# Mutating a nanobody against the thioesterase THEM4

The surface this nanobody covers on acyl-coenzyme A thioesterase THEM4 consists mainly of β-strands and their neighbouring loops. It combines small polar side chains, exposed valines and a group of lysines.

Target sequence: MAGPEDVLNGGIIATIIDCHSICTAIADAYRRENREINTKPFIWYVTASLKIDYLRPTPIAELVTLRSRIKEVKGKKTIVLCSLYSGDEERVKAEVVAVRVPVDMWYKG

Starting nanobody (VHH, 114 residues): QVQLQESGGGLVQAGGSLRLSCAASGSGAGVYAMGWYRQAPGKQREFVAISALYSEYYAGSVKGRFTISRDNAKNTVYLQMNSLEPEDTAVYYCNVVTDDDEYWGQGTQVTVSA

Backbone model:
Amino acid sequence: MAGPEDVLNGGIIATIIDCHSICTAIADAYRRENREINTKPFIWYVTASLKIDYLRPTPIAELVTLRSRIKEVKGKKTIVLCSLYSGDEERVKAEVVAVRVPVDMWYKG
Amino acid sequence: QVQLQESGGGLVQAGGSLRLSCAASGSGAGVYAMGWYRQAPGKQREFVAISALYSEYYAGSVKGRFTISRDNAKNTVYLQMNSLEPEDTAVYYCNVVTDDDEYWGQGTQVTVSA
């Protein structure tokens, strides 16, 4: 048996936390610059480190919520603390290091 | 304190290639990201490429021509620059983001002649 059917996959949790934490860093940077979200010049962050502690199984049938806060901003580096909750219990906690990149990077080509 | 040793610059004809290297030493702090910026005379320093946890990101002007890579065993970042154009002429700066601080190299000159 590969794993319990009723538990959210750890890789999916990591993806959700990563995405949410990067969005948190972007929003924080716009706020610190007193700018509306998604205005030019665009602000983007890339993930530099993702440390995840899986504390308890996350039931797939329950609503999950993410709570994040900025731990530190130093130059291009932002550290985001992010936790995933289900049923008022912290299921997963993470520390995400995000690094700011210039606006033209998101062009990709 | 981190020391950065840049190398690989020089003079090359348009269409040619160069490979830049930057070795980081002297830090006990973890290296989060390594990248390259450049500054042409009379212009502001601009982003070229960055290597982070999962991926490499490039400025639009260099995508498809430049490749960033890392050798974590040597704490060294490389920039392979192919199909060089005169507009790529600049001083290229290594940039390293660690747990405690951000560091910049002294720069290496790249000159692309027509």
């Amino acid at each position: 048996m590969a794993g319990p059917e009723d538990v959210l996959n750890g890789g999916i949790i990591a993806t959700i936390i990563d995405c949410h934490s990067i969005c948190t860093a972007i929003a924080d940077a716009y706020r610190r610059e007193n700018r509306e979200i998604n205005t030019k010049p665009f602000i983007w962050y890339v993930t530099a480190s993702l440390k995840i502690d899986y504390l308890r199984p996350t039931p797939i049938a329950e609503l999950v919520t993410l709570r994040s806060r900025i731990k530190e901003v130093k130059g291009k580096k932002t550290i985001v603390l992010c936790s995933l909750y289900s049923g008022d219990e912290e299921r997963v906690k993470a520390e995400v290091v995000a690094v700011r990149v210039p606006v033209d990077m998101w062009y990709k080509g | 304190q981190v020391q950065l040793q840049e190398s690989g610059g020089g003079l090359v004809q348009a269409g040619g290639s160069l490979r830049l290297s930057c070795a980081a030493s002297g830090s006990g702090a973890g290296v989060y990201a390594m990248g390259w910026y450049r500054q042409a005379p009379g212009k502001q320093r601009e982003f070229v490429a960055i290597s982070a946890l999962y991926s490499e990101y490039y400025a639009g002007s260099v995508k498809g021509r430049f490749t960033i890579s890392r050798d974590n065993a040597k704490n060294t970042v490389y920039l392979q620059m192919n199909s060089l154009e005169p507009e790529d002429t600049a001083v290229y700066y290594c940039n390293v983001v660690t747990d405690d601080d951000e560091y910049w190299g002294q720069g290496t000159q790249v000159t692309v002649s027509a």

All structures and binding changes here are computed predictions, not measurements. Each mutant is built from the current lead, initially the starting nanobody, and compared with it. Numbering is sequential along each chain, not by an antibody scheme. Target residues are labelled as such, and all others belong to the binder.

## 1. L53H + T98N

L53 in CDR2 lies against target T47, A48 and S49, with a backbone-to-backbone hydrogen bond to that threonine. T98 in CDR3 grazes target K77. What do histidine and asparagine do here?

Result: The mutant ranks worse. H53 hydrogen-bonds to the backbone of target A48 but loses the bond to target T47 and the contact with target S49. N98 remains marginal, so histidine may suit this strand less well than leucine.

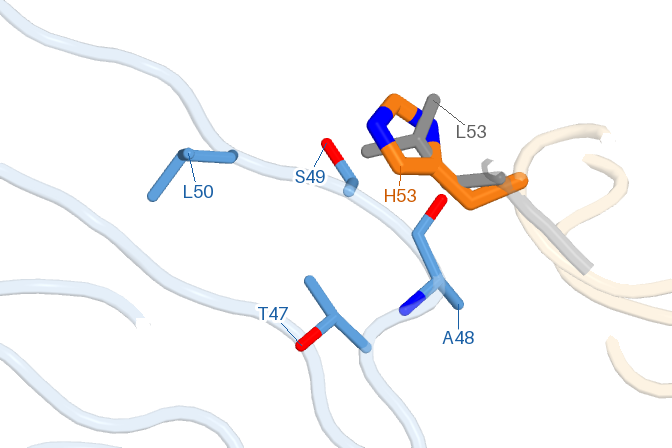
L53H beside target T47, A48 and S49, with the old side chain gray, the new one orange and target residues blue. The close-ups each come from a single predicted structure, whose polar contacts are dashed; the description keeps to bonds found in a majority of the models.

## 2. A33I + Y54F + Y58L + D100P

A33 touches target V99, while Y54 meets target T47 and hydrogen-bonds to target D18. Y58 has no steady partner, and D100 makes a backbone hydrogen bond with target K74. How does a more hydrophobic set fare?

Result: Computed binding goes down. No reliable bound structure emerges, so contacts cannot explain the drop.

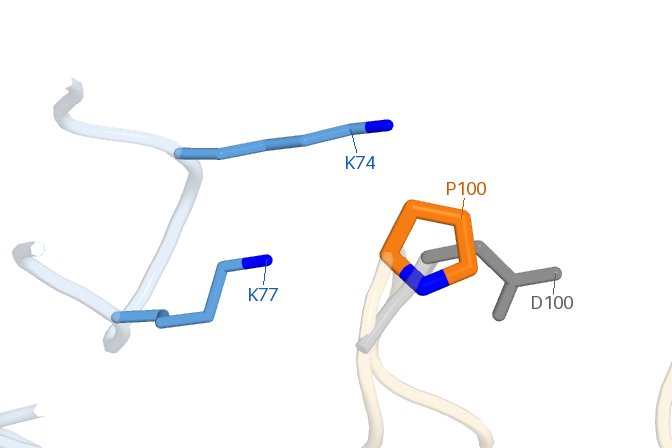
D100P near target K74 and K77.

## 3. G30K + Y57L + V97L + D99T

G30 has no lasting contact, and Y57 brushes target V46. Binder V97 rests on target V99, and D99 has a backbone hydrogen bond with target K77. Does changing all four matter?

Result: Predicted binding is about the same, and the current lead stays. K30 hydrogen-bonds to target S49, L57 reaches target V101, M105 and Y107, L97 adds target K77, and T99 keeps the backbone bond. However, A33 and A52 lose their packing on target V99 and V46, which may cancel the gains.

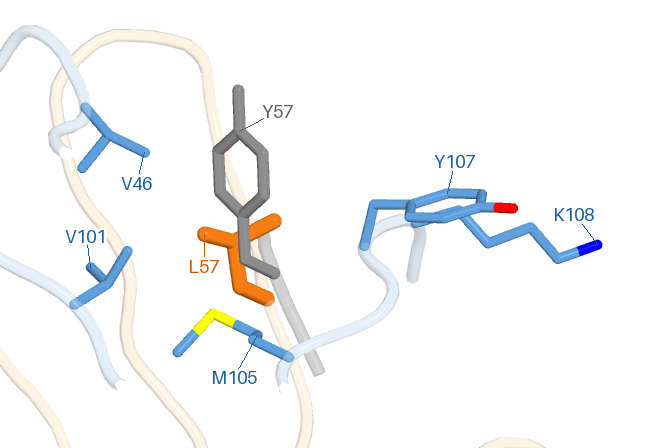
Y57L among target V46, V101, M105 and Y107.

## 4. Y32H + I50V

Y32 in CDR1 sits against target A48, S49, K77 and V97, and I50 in CDR2 meets target V101. What happens when both shrink?

Result: This is a poorer predicted binder, with no dependable placement on the target. Either smaller side chain might fit less well, but their effects cannot be separated.

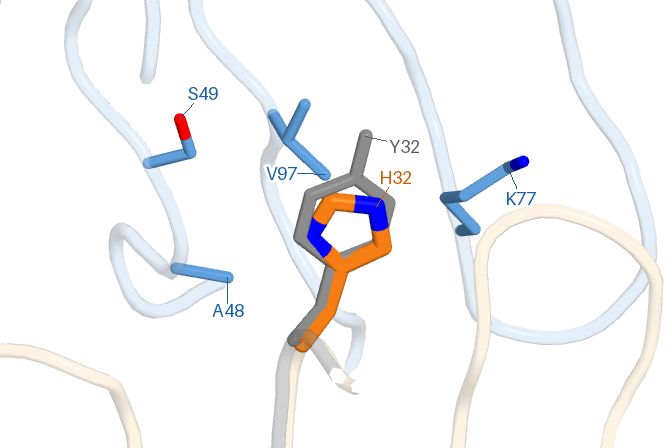
Y32H with target A48, S49, K77 and V97.

## 5. Y32D + A52S + Y57R + D99S

Y32 covers the patch around target A48 and V97. A52 contacts target V46, which Y57 skims, and D99 has its backbone bond with target K77. How do these polar replacements compare?

Result: The mutant ranks far worse, and its bound position is uncertain. One plausible cost is burying the charge of D32 against a largely nonpolar patch.

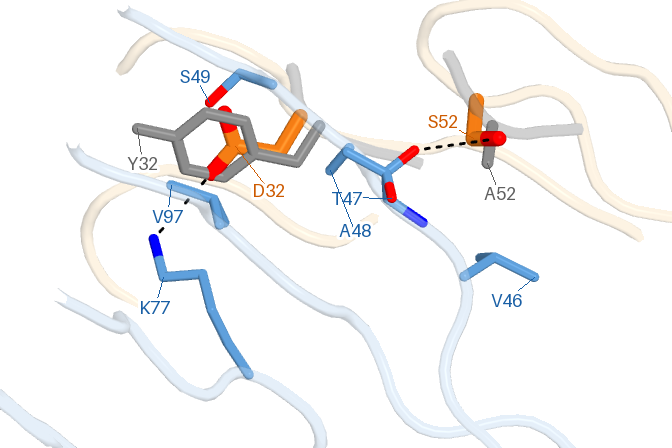
Y32D and A52S near target V46, A48, S49 and V97.

## 6. L53V + Y54E + E56F + E102R

L53 and Y54 both touch target T47, and Y54 also bonds to target D18. E56 has no regular partner, while E102 forms a salt bridge with target K76. What follows from shortening the leucine and rearranging the charges?

Result: Computed binding goes down sharply, leaving no trustworthy complex. Repulsion could contribute, since E54 would lie near target D18 and R102 near target K76.

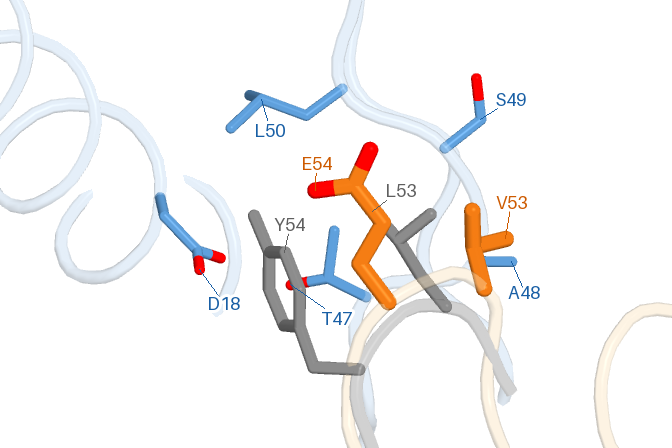
L53V and Y54E beside target D18, T47, A48 and S49.

## 7. Y32R + T98I

Y32 lies against target A48, S49, K77 and V97, whereas T98 only just reaches that lysine. How do arginine and isoleucine fare?

Result: The pair is predicted to diminish binding greatly. No pose is reliable, though a positive charge beside target K77 is a possible cause.

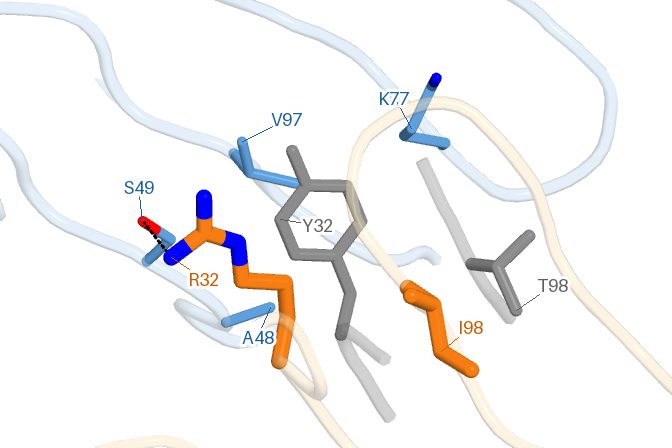
Y32R and T98I with target A48, S49, K77 and V97.

## 8. Y54N + T98M

Y54 bonds to target D18 and leans on target T47, and T98 grazes target K77. What is the effect of asparagine and methionine?

Result: The ranking is essentially unchanged, and neither mutation is kept. N54 has no steady contact, M98 stays peripheral, and L53 loses its backbone bond to target T47 and its packing on target S49. The lost contacts appear dispensable in this setting.

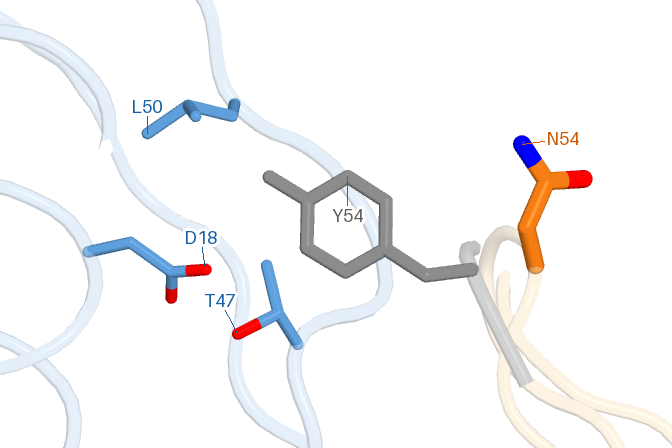
Y54N near target D18, T47 and L50.

## 9. Y57P + V97I

Y57 in CDR2 brushes target V46, and binder V97 in CDR3 contacts target V99. What do proline and a slightly larger branched side chain do?

Result: The mutant is a better predicted binder and becomes the current lead. P57 rests on target M105 and Y107, and I97 adds target K76 and K77. Elsewhere, K63 meets target W106, T98 gains a backbone bond with target K77, and D101 forms a salt bridge with target K74, although Y32, A33 and I50 lose some packing. The spread of changes suggests that the nanobody settles differently, but neither mutation can be credited alone.

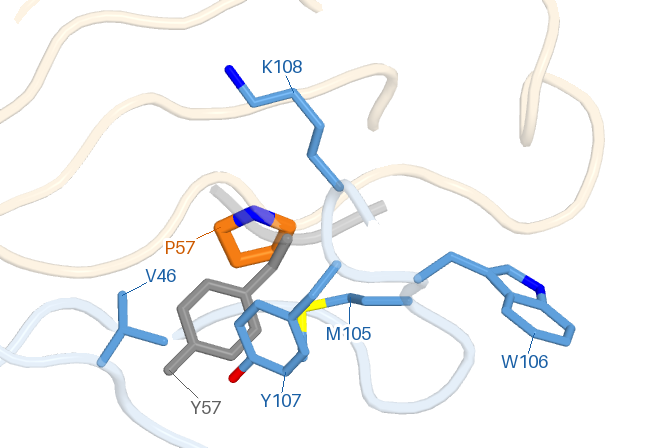
Y57P among target V46, M105, W106 and Y107.

## 10. A29S + D99Y

A29 has no stable contact, and D99 makes its backbone bond with target K77. How does the interface respond to serine and tyrosine?

Result: Computed binding holds roughly level, so the current lead stands. S29 remains free. Y99 keeps the backbone bond, hydrogen-bonds to target K71 and E95, and lies against target I79, E95 and V97. Y32 trades target K77 for target A48, and I97 loses target K76. The contacts do not readily explain the lack of gain.

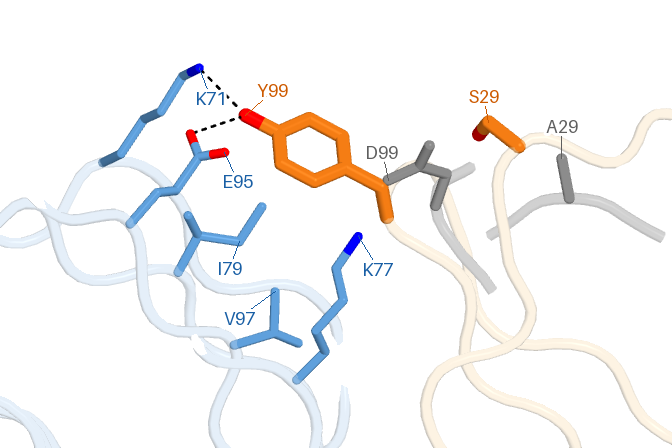
D99Y and A29S, shown with target K71, I79, E95 and V97.

## 11. L53I + E56M + Y58R + D100P

L53 pairs backbones with target T47. In the current lead, Y58 does likewise with target W106 and packs against target W106 and K108, while E56 skims that loop. D100 has its backbone bond with target K74. Where does this combination rank?

Result: It ranks worse. M56 and R58 make no steady contact, and P57 and K63 lose target M105 and W106, respectively. I53 loses its backbone bond, whereas P100 keeps its own. A looser hold on the target loop may be responsible.

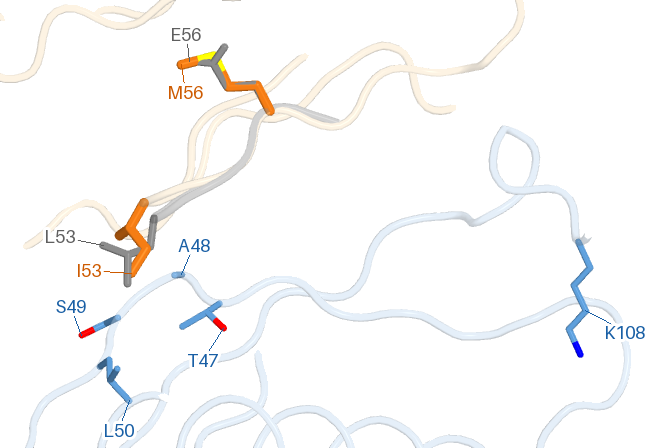
L53I and E56M with target T47, A48, S49 and K108.

## 12. P57R + D99S

P57 rests on target M105 and Y107, and D99 has a backbone bond with target K77. What changes with arginine and serine?

Result: This is a much poorer predicted binder. S99 keeps the bond, but R57 contacts target V46 instead of the loop. F47 and K63 also lose that loop, and T98 loses its backbone bond. Y32, A33 and I50 regain their starting contacts, suggesting that proline helps maintain the newer arrangement.

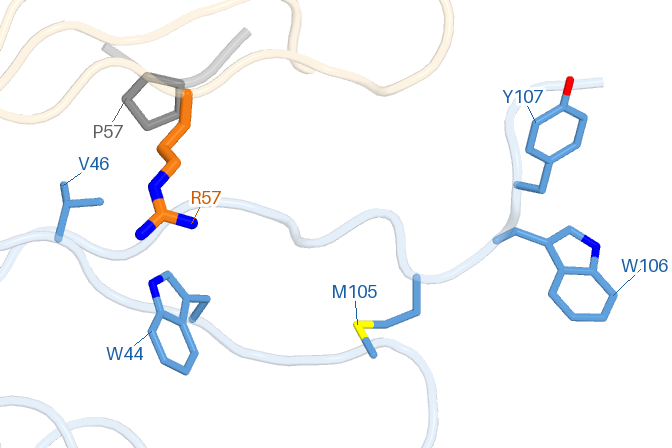
P57R among target V46, M105, W106 and Y107.

## 13. I50T + Y54G + Y58R + I97F

I50 grazes target V99 and V101, Y54 touches target T47, and Y58 holds target W106 and K108. I97 fits against target K76, K77 and V99. What comes of replacing all four?

Result: Computed binding goes down steeply, with no convincing bound arrangement. Phenylalanine might crowd its site, or R58 might release the target loop.

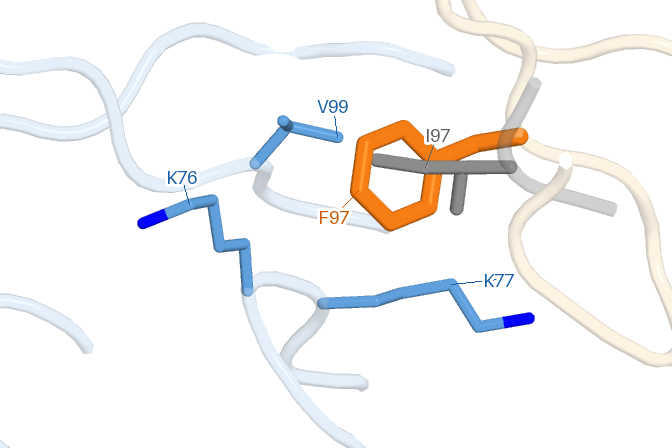
I97F beside target K76, K77 and V99.

## 14. Y32K + I97S

Y32 now touches target S49, K77 and V97, and I97 meets target K76, K77 and V99. How do lysine and serine compare?

Result: They are predicted to diminish binding. K32 lies against target A48, S49 and V97, but S97 retains only target K77. Y37, N95 and E102 all lose their polar bonds to target K76, so isoleucine may help hold that region in place.

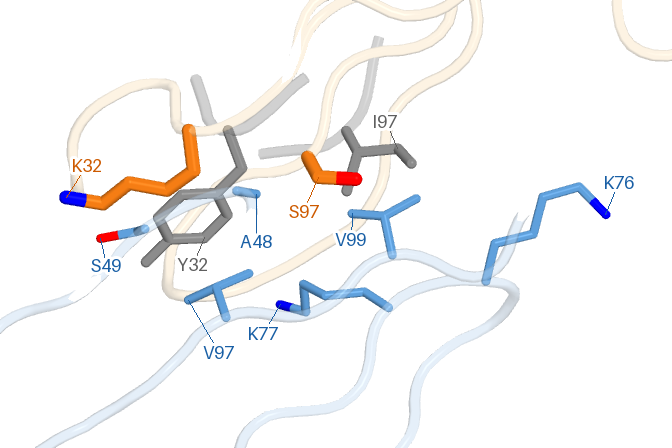
Y32K and I97S with target A48, S49, K76, K77, V97 and V99.

## 15. Y32L + A33V + I50Y + D99Y

Y32 contacts target S49, K77 and V97. A33 and I50 only brush target V99, with I50 also near target V101, and D99 has its backbone bond with target K77. What does redistributing side-chain bulk do?

Result: Computed binding goes up, and this mutant becomes the current lead. L32 fits against target A48, S49 and V97, V33 meets target A48, and Y50 covers target V99 and V101. Y99 repeats its contacts from mutant 10, while Y37, K63 and T98 lose interactions. Fuller nonpolar packing probably helps. D99Y brings no gain alongside A29S, so the other mutations likely matter.

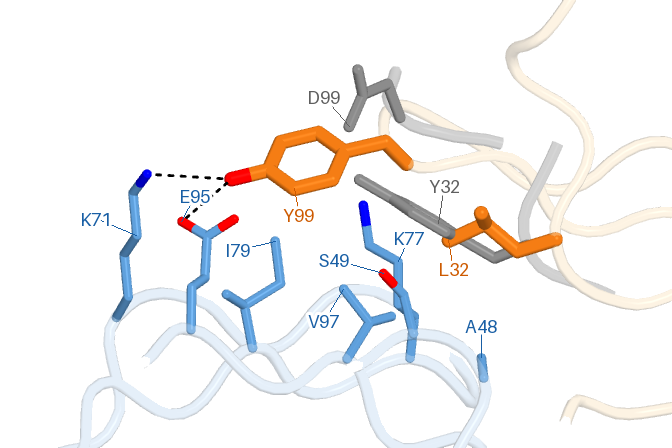
D99Y and Y32L with target A48, S49, K71, I79, E95 and V97.

## 16. G30E + S55E

G30 in CDR1 has no steady partner, and S55 in CDR2 touches target W106. What is the effect of two glutamates?

Result: The pair is predicted to boost binding and joins the current lead. E30 remains free, E55 lies against target V46, and Y37 and Y50 gain hydrogen bonds to target K76. Neither glutamate forms a salt bridge, but added negative charge may complement this lysine-rich surface from a distance.

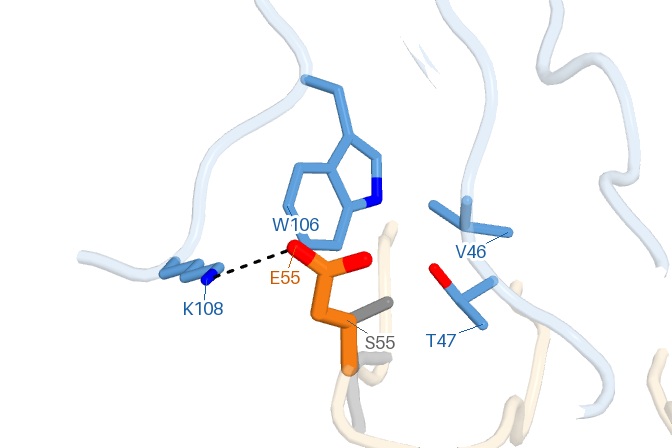
S55E near target V46, T47, W106 and K108.

## 17. L32F + Y99V

L32 contacts target A48, S49 and V97, while Y99 engages target K71, K77, I79, E95 and V97. What happens when one position gains a ring and the other loses one?

Result: The mutant ranks far worse. Binder V99 keeps only the backbone bond with target K77. F32 adds contact with that lysine, but V33 loses target A48. Losing the tyrosine's interactions and crowding CDR1 could both contribute.

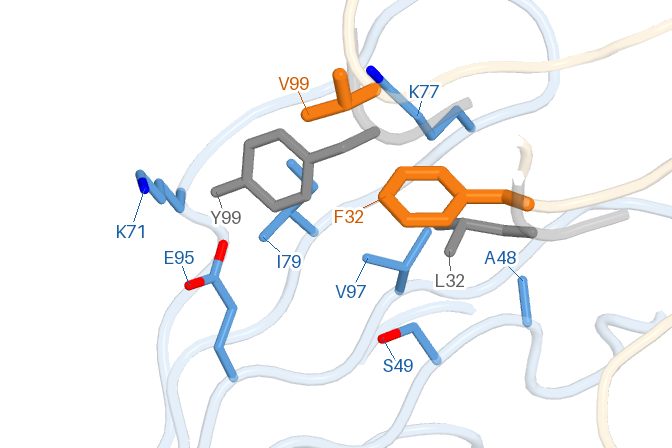
L32F and Y99V with target A48, K71, K77, I79, E95 and V97.

## 18. L32F + D101T

L32 sits on target A48, S49 and V97, and D101 forms a salt bridge with target K74. How does phenylalanine fare when paired with threonine?

Result: This is a far poorer predicted binder, with no reliable pose. Threonine cannot form the salt bridge, and L32F again accompanies a large drop, but neither mutation is tested alone.

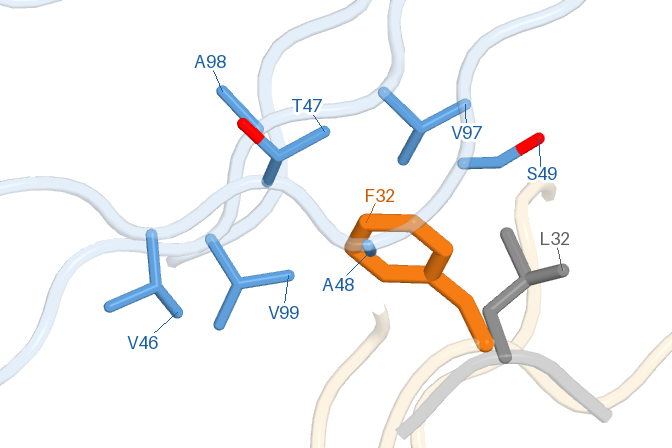
L32F laid onto the current lead's pose, near target A48, S49, V97 and V99.

## The final design

Mutant 16 is the overall best and ranks far better than the start. It carries G30E + Y32L + A33V + I50Y + S55E + Y57P + V97I + D99Y, and its interface is predicted with confidence.

Final sequence: QVQLQESGGGLVQAGGSLRLSCAASGSGAEVLVMGWYRQAPGKQREFVAYSALYEEPYAGSVKGRFTISRDNAKNTVYLQMNSLEPEDTAVYYCNVITYDDEYWGQGTQVTVSA

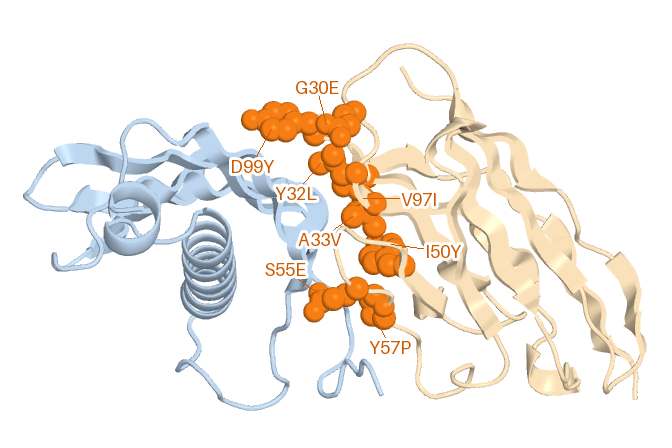
The final complex, with the target pale blue, the binder pale orange and side chains that differ from the start as orange spheres.

## What this target wants from a binder

Every mutant combines mutations, so preferences at single positions are inferences. Over the strands carrying target A48, V97 and V99, the predictions favor well-fitted nonpolar packing from aliphatic L32, V33 and I97 and aromatic Y50. They also favor leucine at 53 beside target T47, and proline at 57 against the loop around target W106.

Around the target's lysines, they favor acids and hydrogen-bonding groups. Y37, Y50, N95 and E102 surround target K76, D100 and D101 engage target K74, and Y99 reaches target K71 and E95 while covering target I79. Glutamates at 30 and 55 are favored as a pair, whereas the bond from Y54 to target D18 appears optional.

The predictions argue against combinations that put a charged residue, histidine or phenylalanine at 32, arginine at 57, 58 or 102, or serine or phenylalanine at 97. They also disfavor those that replace L53, Y99 or D101.